Scientist: The target is a sensor of an ECF-type sigma factor from unclassified Flavobacteriaceae, possibly just one domain of it.

Target sequence: MKTKTPYLLLLLAGVLISNTVWSQEEKSRFEELKAWKLSYIIENTEMNSKELEAYKCIFEDYENAYHNEIWTKVRQMRKALRKSMDTLDTASASAYISKLDAFEIKGLEMKHERNERLLKKISPKKVLNILYQEKRFDQELLNRIKNKSKKRK

Starting minibinder: MSAEDVQEVKDIAFMVLSNGGSLDDLVSAINELIADVAKEPHPEAAIRGLRQVIKEVEDPKNL

A model of the two together, with the target as the first chain:
Amino acid sequence: MKTKTPYLLLLLAGVLISNTVWSQEEKSRFEELKAWKLSYIIENTEMNSKELEAYKCIFEDYENAYHNEIWTKVRQMRKALRKSMDTLDTASASAYISKLDAFEIKGLEMKHERNERLLKKISPKKVLNILYQEKRFDQELLNRIKNKSKKRK
Amino acid sequence: MSAEDVQEVKDIAFMVLSNGGSLDDLVSAINELIADVAKEPHPEAAIRGLRQVIKEVEDPKNL
């Protein structure tokens, strides 16, 4: 029971006050990631204006849906697991595994449906390049971390 | 490594997680960075900051 968490409310209020100009809850790290990823894909693929409008819409729909329906739910489930790991019985462990598996399957289905939407608006060769650039973006994030202490020579 | 650099690593780390990236790959990448930072003349504050980033990305409340 969490009825005695006034410090959490004060922390949230402090964050809201300090970031009210930007609507900070709506301008989360997730929104920054989406903007960076979209920019990276656009800069590294060739799309005409009609294709670009379609891509932006499909991109926004998919990234939001994946974040809300997969990422946040898996995060909450993993949070619950870490709290209960030492006392977890076999049935509960099996249920967690099954739920995690179900989220992976749903994520793949969502990606498949996203790709089908892309193929309705953008040629398969261009869609293939988009998928390639999305993979490169994921690696770019990790490489930027690894190389943070190194200066370009 | 500056405190500003540590903040950027933190920002990118949460972006990786928001993108559905692997926690193990992320922690591995940060640990590689720590190994490189350890070679700097005054690495202690940066290493503390980077280890704190690892703690935060592994904390269930933030994942």
């Amino acid at each position: 029971m969490k009825t005695k968490t006034p410090y959490l409310l004060l922390l949230l209020a402090g964050v809201l006050i300090s970031n009210t100009v930007w609507s900070q809850e709506e301008k989360s790290r997730f929104e920054e990631l989406k903007a960076w990823k979209l920019s990276y894909i656009i800069e590294n693929t060739e799309m005409n204006s009609k294709e670009l409008e379609a891509y932006k819409c499909i991109f926004e729909d998919y990234e939001n849906a994946y974040h809300n329906e997969i990422w946040t739910k898996v995060r909450q489930m993993r949070k619950a697991l870490r709290k209960s790991m030492d006392t977890l019985d076999t049935a509960s462990a099996s249920a967690y595994i099954s739920k995690l598996d179900a989220f992976e399957i749903k994520g793949l289905e969502m990606k498949h449906e996203r790709n089908e939407r892309l193929l309705k608006k953008i040629s398969p060769k261009k869609v293939l390049n988009i998928l390639y650039q999305e993979k490169r973006f994921d690696q770019e994030l990790l490489n930027r971390i690894k190389n943070k202490s190194k200066k370009r020579k | 490594m500056s405190a500003e650099d540590v903040q950027e690593v933190k920002d990118i780390a949460f972006m990786v997680l928001s993108n559905g990236g692997s926690l193990d790959d992320l922690v591995s990448a940060i640990n590689e960075l720590i190994a490189d930072v350890a070679k700097e003349p005054h690495p202690e504050a940066a290493i503390r900051g980077l280890r704190q980033v690892i703690k935060e990305v592994e904390d269930p409340k933030n994942l």

Colleague: Every structure and every effect on binding here is a computational prediction, not a measurement.

Scientist: I'm tempted to drop V9F+L26A from the panel. Would that mean missing a better predicted binder?

Colleague: No, drop it; predicted binding declines sharply. The binder's Val9 originally rests against the target's Ile145 and Lys148, while its Leu26 grazes Leu142 and Ile145. The variant has no reliable bound structure, and this pair alone can't tell us which edit is responsible.

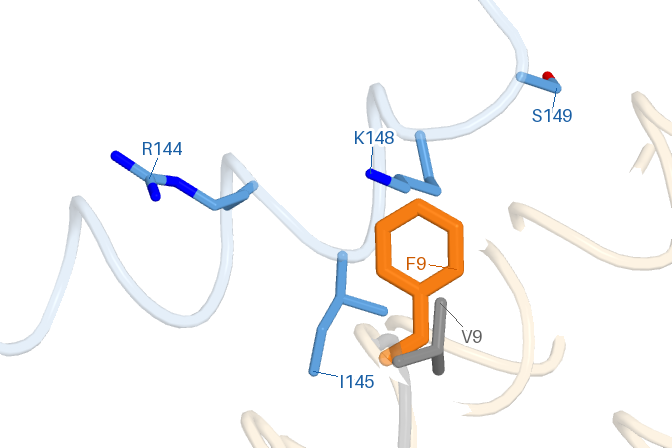
V9F, overlaid on the earlier pose near target Ile145 and Lys148, with the old side chain gray, the new one orange and target residues blue. These views use one predicted model apiece and draw its polar contacts as dashes; the text goes by what most predictions agree on, which may be fewer bonds.

Scientist: Would swapping the baseline for F14L improve our predicted hit?

Colleague: No, it's a lateral change. Binder Phe14 only brushes target Arg29, whereas leucine lies against target Trp71. Meanwhile, the salt bridge from binder Asp36 to target Lys150 disappears. The gain and loss may offset each other, and we keep phenylalanine.

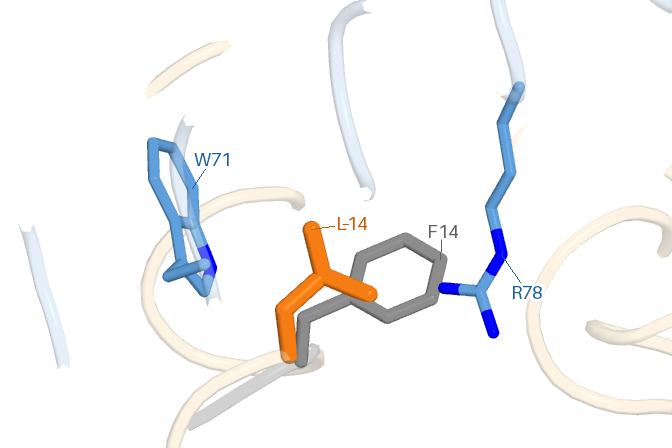
F14L near target Trp71 and Arg78, with the old binder overlaid on the new pose.

Scientist: Is L33F a stronger binder in the predictions?

Colleague: No, it's predicted to be weaker. Both side chains meet the target's Ile145, Lys148 and Ser149, so the ring finds no new partner. Binder Asp36 also trades its salt bridge with target Lys150 for a hydrogen bond to Ser149. Leucine's shape may simply fit better.

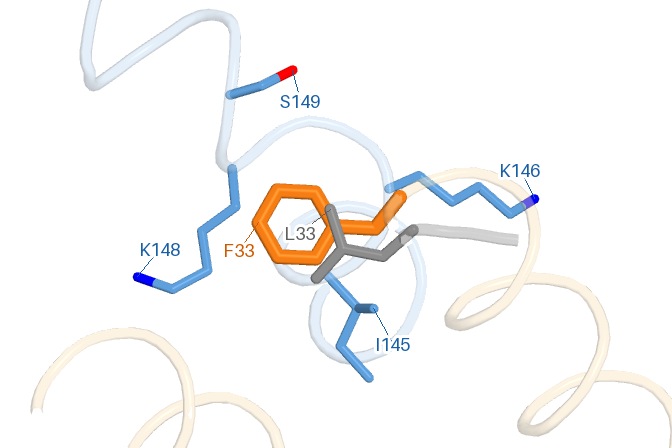
L33F beside target Ile145, Lys148 and Ser149.

Scientist: How does V9F alone alter modelled recognition of the target?

Colleague: Predicted recognition worsens greatly, again with no dependable pose. Valine's spot against target Ile145 and Lys148 probably lacks room for a ring. This edit suffices to disrupt the modelled complex, so the effect of L26A remains unknown.

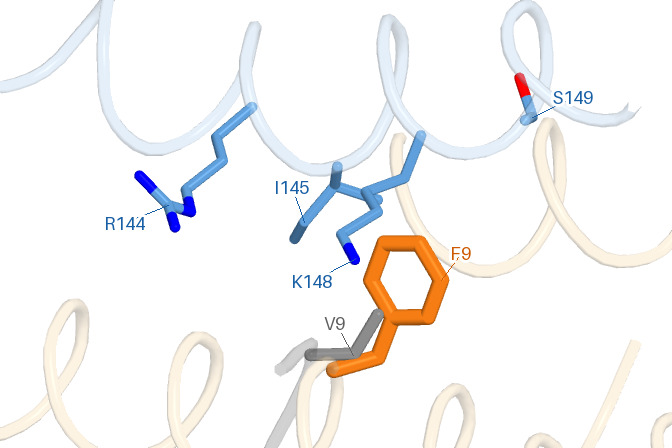
V9F beside target Arg144, Ile145, Lys148 and Ser149.

Scientist: Describe how I30L is expected to bind compared with the baseline.

Colleague: It's predicted to bind much more tightly, and becomes the baseline. Binder Ile30 hardly reaches target Ile145, but leucine settles against it. Leucine branches farther from the backbone and favors helices, which may help it fill that gap. Binder Asn19 also gains contact with target Leu141.

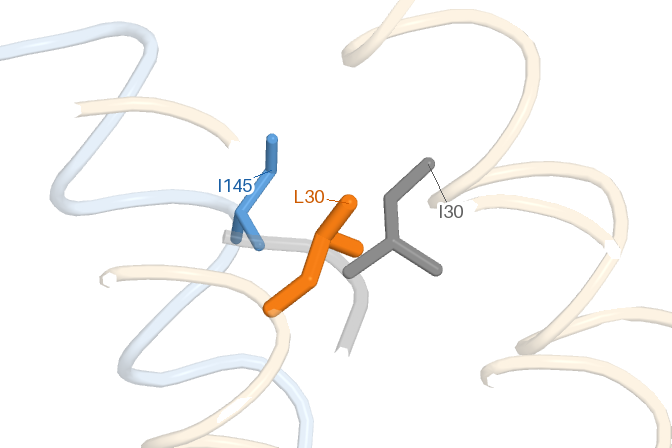
I30L beside target Ile145.

Scientist: Would leaving out L63E mean missing a better predicted binder?

Colleague: No, leave it out; predicted binding falls steeply. Neither side chain at the binder's tip touches the target consistently, so direct contacts don't explain it. Elsewhere, binder Ser18 loses target Trp71 and binder Asn19 loses target Leu141, which suggests an indirect shift.

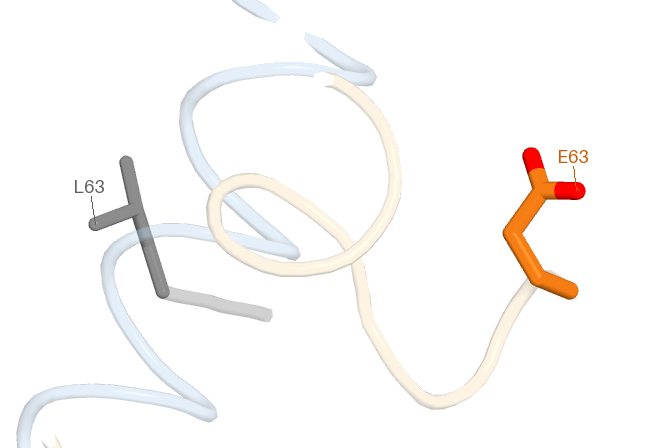
L63E, with the old binder overlaid on the new pose and no target residue close enough to draw.

Scientist: Would switching to V16Y improve our predicted hit?

Colleague: No, it's a large setback on this baseline. Tyrosine keeps valine's contacts with target Leu141 and Leu142 and adds Asp138, but its neighbors rearrange. Binder Phe14 moves from target Arg29 to Trp71, and binder Met15 leaves target Glu32 and Trp36 for Leu141. With these neighbors, accommodating the ring may cost more than it gains.

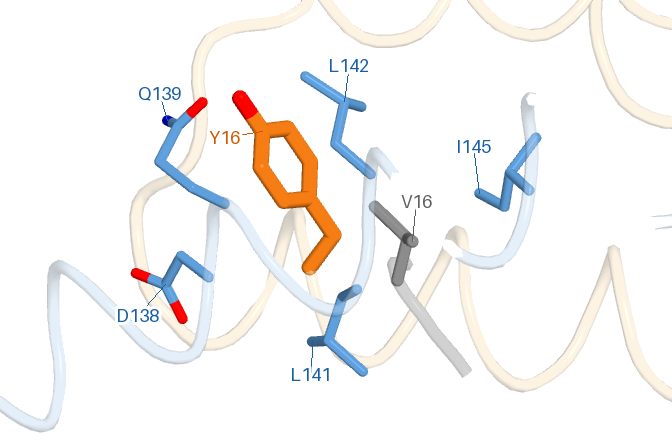
V16Y near target Asp138, Leu141 and Leu142.

Scientist: Is I12D predicted to be a stronger binder?

Colleague: No, weaker. Binder Ile12 lies against target Leu141, Arg144 and Ile145. Aspartate forms a salt bridge with Arg144 but gives up Leu141. Binder Pro60 picks up target Arg82, while binder Asp5, Val9 and Leu26 lose their links to target Lys148, Ile145 and Leu142, respectively. A charge seems a poor trade for hydrophobic packing here.

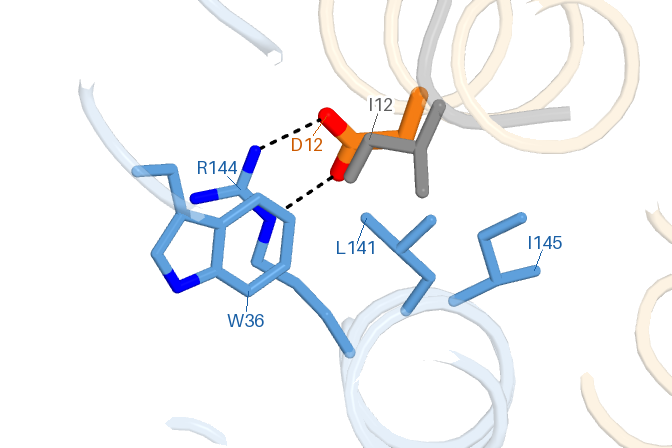
I12D among target Leu141, Arg144 and Ile145.

Scientist: How does A13V+L33A alter modelled recognition?

Colleague: Predicted recognition is far worse, and no credible pose emerges. In the baseline, binder Ala13 skims target Ile145, and binder Leu33 covers Ile145, Lys148 and Ser149. Valine might crowd the site or alanine might leave a hole; the variant can't separate those possibilities.

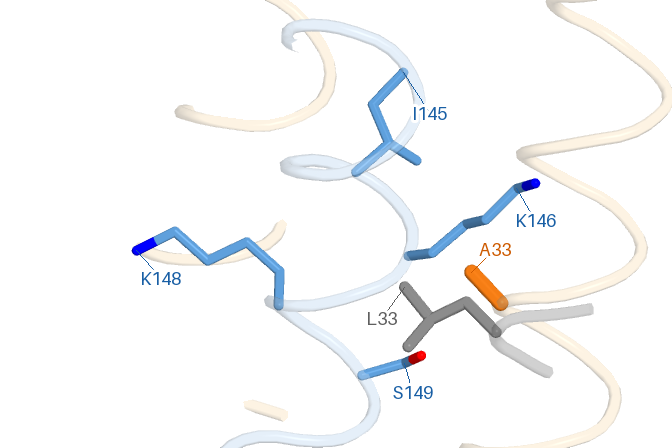
L33A beside target Ile145, Lys148 and Ser149.

Scientist: How is D5G expected to bind compared with the baseline?

Colleague: About as the baseline does in the predictions. Binder Asp5 packs against target Lys148 and forms a salt bridge with it, while glycine scarcely touches it. That bridge appears dispensable, perhaps because water competes for such charges. We keep aspartate.

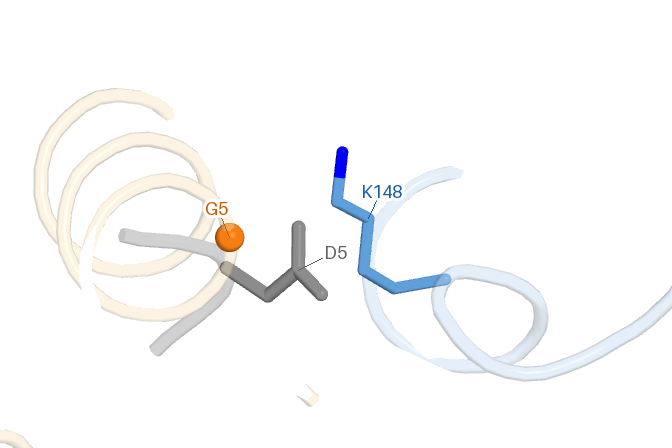
D5G near target Lys148.

Scientist: Could I drop L30V without missing a better predicted binder?

Colleague: Yes, drop it; predicted binding declines heavily. Valine only grazes target Ile145, much as the original isoleucine does. Both branch right beside the backbone, which supports the idea that this binder position needs leucine's shape and reach.

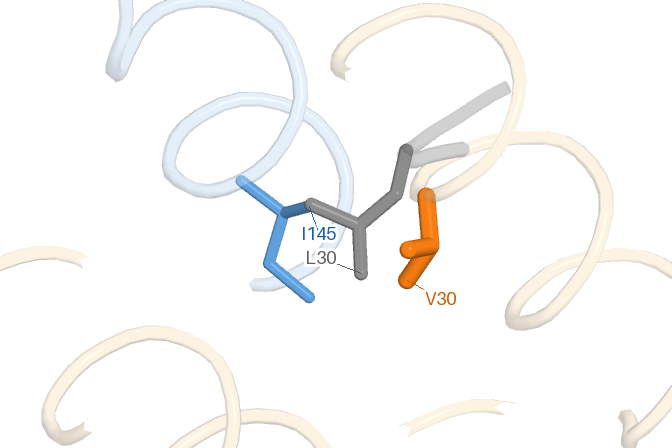
L30V beside target Ile145.

Scientist: Would swapping in M15F improve our predicted hit?

Colleague: Yes, an improvement, and it becomes the baseline. Binder Met15 lies along target Glu32, Leu33 and Trp36. Phenylalanine instead nestles among target Phe30, Leu33, Lys37, Phe137 and Leu141, a largely hydrophobic pocket that plausibly suits a flat ring. Binder Phe14 shifts from target Arg29 to Trp71, and binder Ala29 gains target Leu142, although binder Glu8 and Asn19 lose some packing.

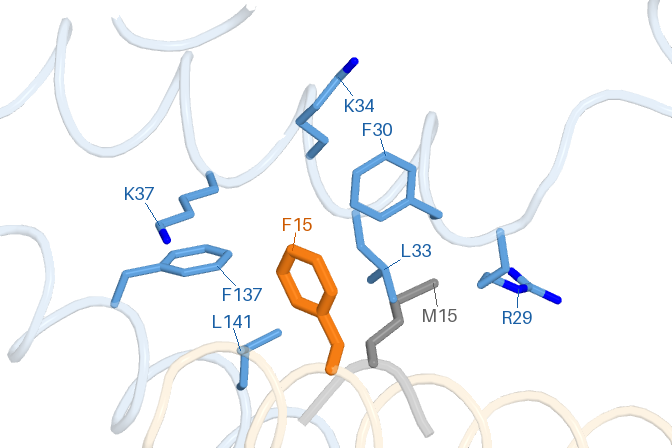
M15F among target Phe30, Leu33, Lys37, Phe137 and Leu141.

Scientist: Is L63V a stronger binder in the predictions?

Colleague: No, it's predicted to bind about as well. In this baseline, binder Leu63 leans on target Arg78, while valine lightly touches Arg78, Leu81 and Leu100. The tip seems to tolerate a smaller hydrophobic residue, though not glutamate. Leucine stays.

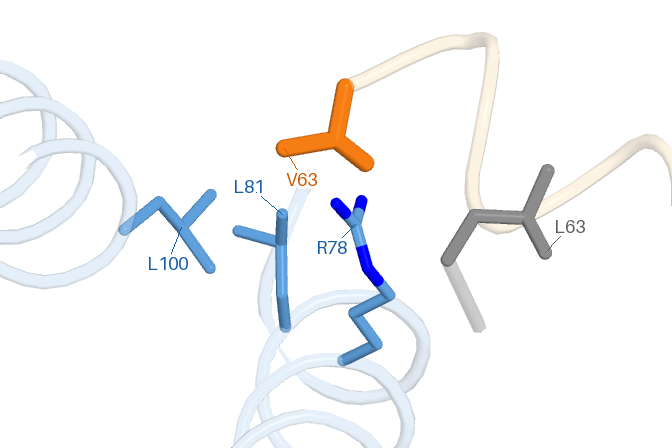
L63V near target Arg78, Leu81 and Leu100, with the old binder overlaid on the new pose.

Scientist: What does A29Q+E32K do to modelled recognition?

Colleague: Predicted recognition worsens considerably. Glutamine keeps binder Ala29's contacts with target Leu142 and Lys146. Binder Glu32 rests against Lys146, but its lysine replacement hardly reaches it, and binder Asp36 loses its bridge to target Lys150. Repulsion from this lysine-rich stretch is plausible, though glutamine's bulk could also matter.

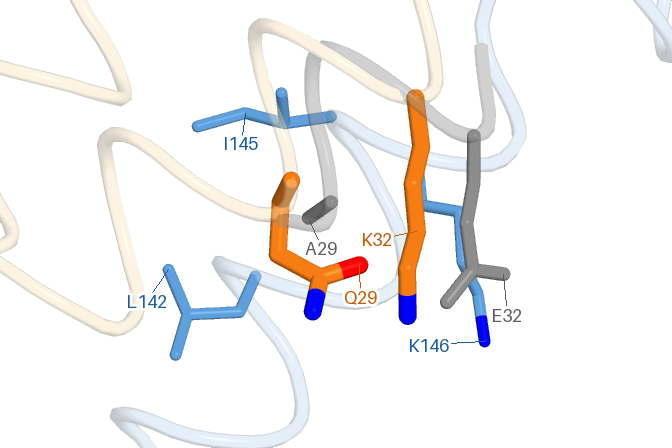
A29Q+E32K near target Leu142, Ile145 and Lys146.

Scientist: Describe the expected binding of F15Y against the baseline.

Colleague: It's predicted to bind more weakly. Tyrosine retains target Phe30, Leu33 and Leu141 but loses Lys37 and Phe137. The only chemical difference is a hydroxyl, which may be awkward to bury and push the ring out of place.

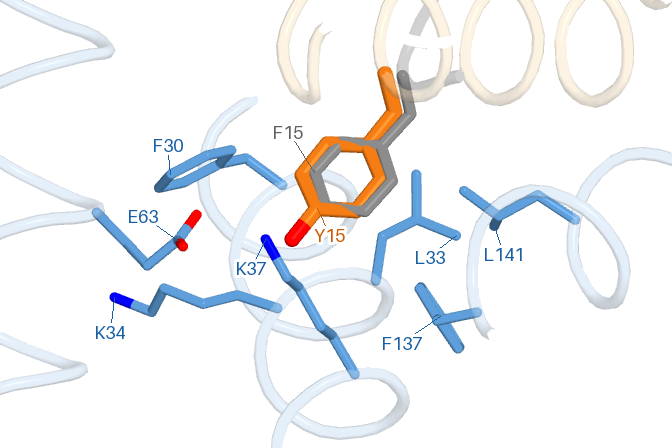
F15Y among target Phe30, Leu33, Lys37, Phe137 and Leu141.

Scientist: Would dropping I12N+F15Y mean missing a better predicted binder?

Colleague: No, drop it; predicted binding falls a long way. Tyrosine loses the same partners as before, and asparagine keeps target Leu141 and Ile145 but loses Arg144. Binder Val9 also leaves target Ile145, and binder Ala29 leaves target Leu142. Since this fares worse than F15Y alone, a polar residue at binder position 12 probably adds its own cost.

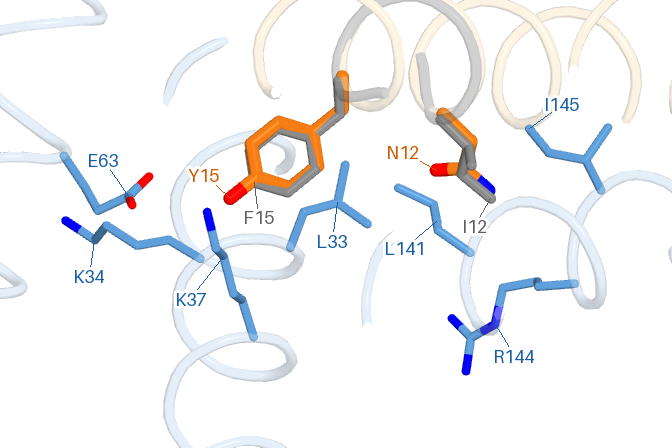
I12N+F15Y near target Leu33, Lys37, Leu141, Arg144 and Ile145.

Scientist: Would switching to V16Y+P60F improve our predicted hit?

Colleague: Yes, an improvement, and both edits enter the baseline. Tyrosine again adds target Asp138 to Leu141 and Leu142. Where binder Pro60 just brushes target Arg78, phenylalanine lies against Trp71, Arg75 and Arg78, and its backbone hydrogen-bonds to Arg78. Binder Asp36 loses its bridge to target Lys150.

Scientist: How does that square with V16Y alone?

Colleague: That variant has Met15, whereas this one has Phe15 as well as Phe60. Either might change how tyrosine fits, or the gain at position 60 might outweigh a continuing cost. Neither new edit can take the credit alone.

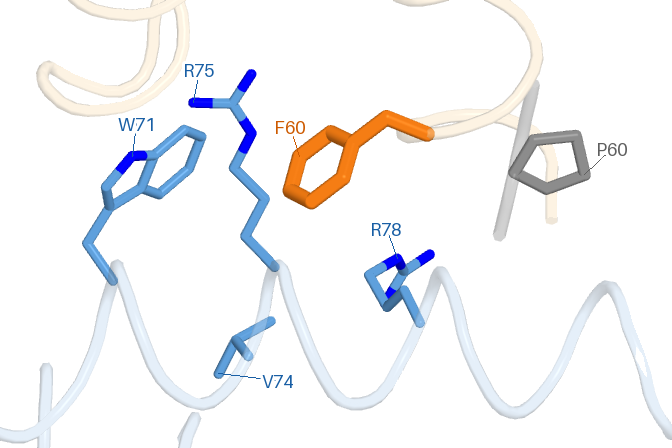
P60F near target Trp71, Arg75 and Arg78, with the old binder overlaid on the new pose.

Scientist: Is F15M predicted to be a stronger binder here?

Colleague: No, weaker. Methionine keeps target Leu33, Lys37 and Leu141 and touches Phe137, but loses Phe30. Binder Ala29 also loses target Leu142. As in the earlier comparison, a rigid ring seems to fill this pocket better than a flexible chain.

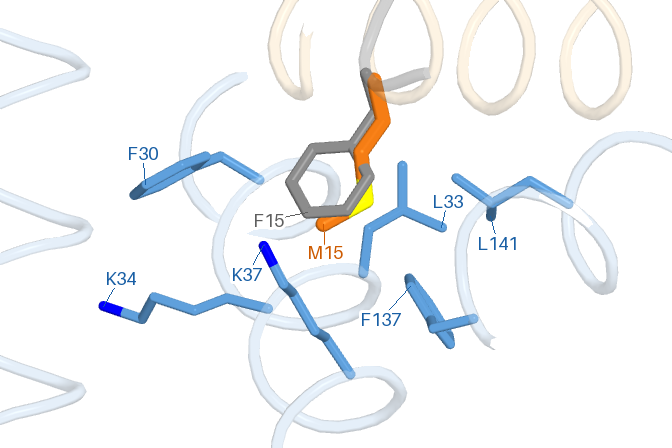
F15M among target Phe30, Leu33, Lys37, Phe137 and Leu141.

Scientist: How does F60M alter modelled recognition?

Colleague: Predicted recognition is essentially unchanged. Methionine keeps target Trp71 and Arg75, trades packing against Arg78 for Val74, and preserves the backbone hydrogen bond to Arg78. This site apparently accepts a sizeable hydrophobic side chain, aromatic or not. Phenylalanine stays.

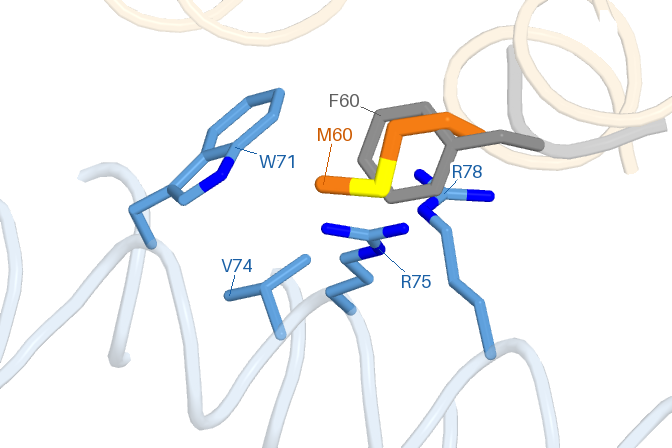
F60M near target Trp71, Val74, Arg75 and Arg78.

Scientist: Which design comes out best overall?

Colleague: The one carrying M15F+V16Y+I30L+P60F. It's predicted to bind far better than the start, with a confidently modelled interface.

Final sequence: MSAEDVQEVKDIAFFYLSNGGSLDDLVSALNELIADVAKEPHPEAAIRGLRQVIKEVEDFKNL

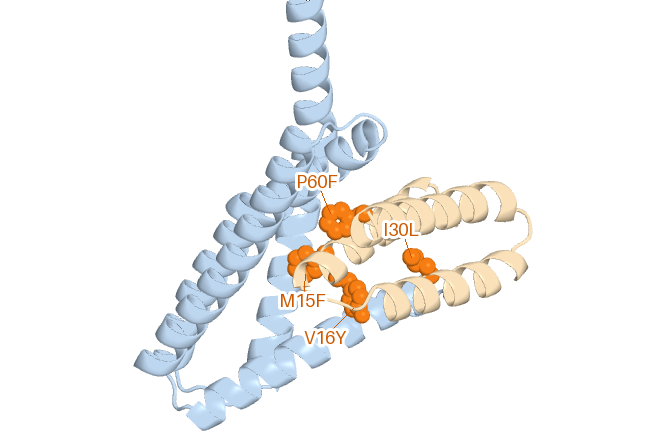
The whole final complex, with the target pale blue, the binder pale orange and side chains that differ from the start as orange spheres.

Scientist: So what does this target want from a binder?

Colleague: The predictions favor closely fitted hydrophobic packing around the target's Leu141, Leu142 and Ile145. On the binder, that means a compact valine at 9, isoleucine at 12, and leucines at 30 and 33. They also favor phenylalanine at 15, in the pocket formed by target Phe30, Leu33, Lys37 and Leu141. Phenylalanine or methionine suits binder position 60, against target Trp71 and Arg75, while tyrosine at 16 is supported only alongside Phe15 and a large hydrophobic residue at 60.

Salt bridges seem less decisive: binder Asp5's is dispensable, and the final design does without Asp36's. The predictions argue against phenylalanine at binder positions 9 or 33, aspartate or asparagine at 12, tyrosine or methionine at 15, valine or isoleucine at 30, and glutamate at 63. They also disfavor A13V+L33A and A29Q+E32K, though only as pairs.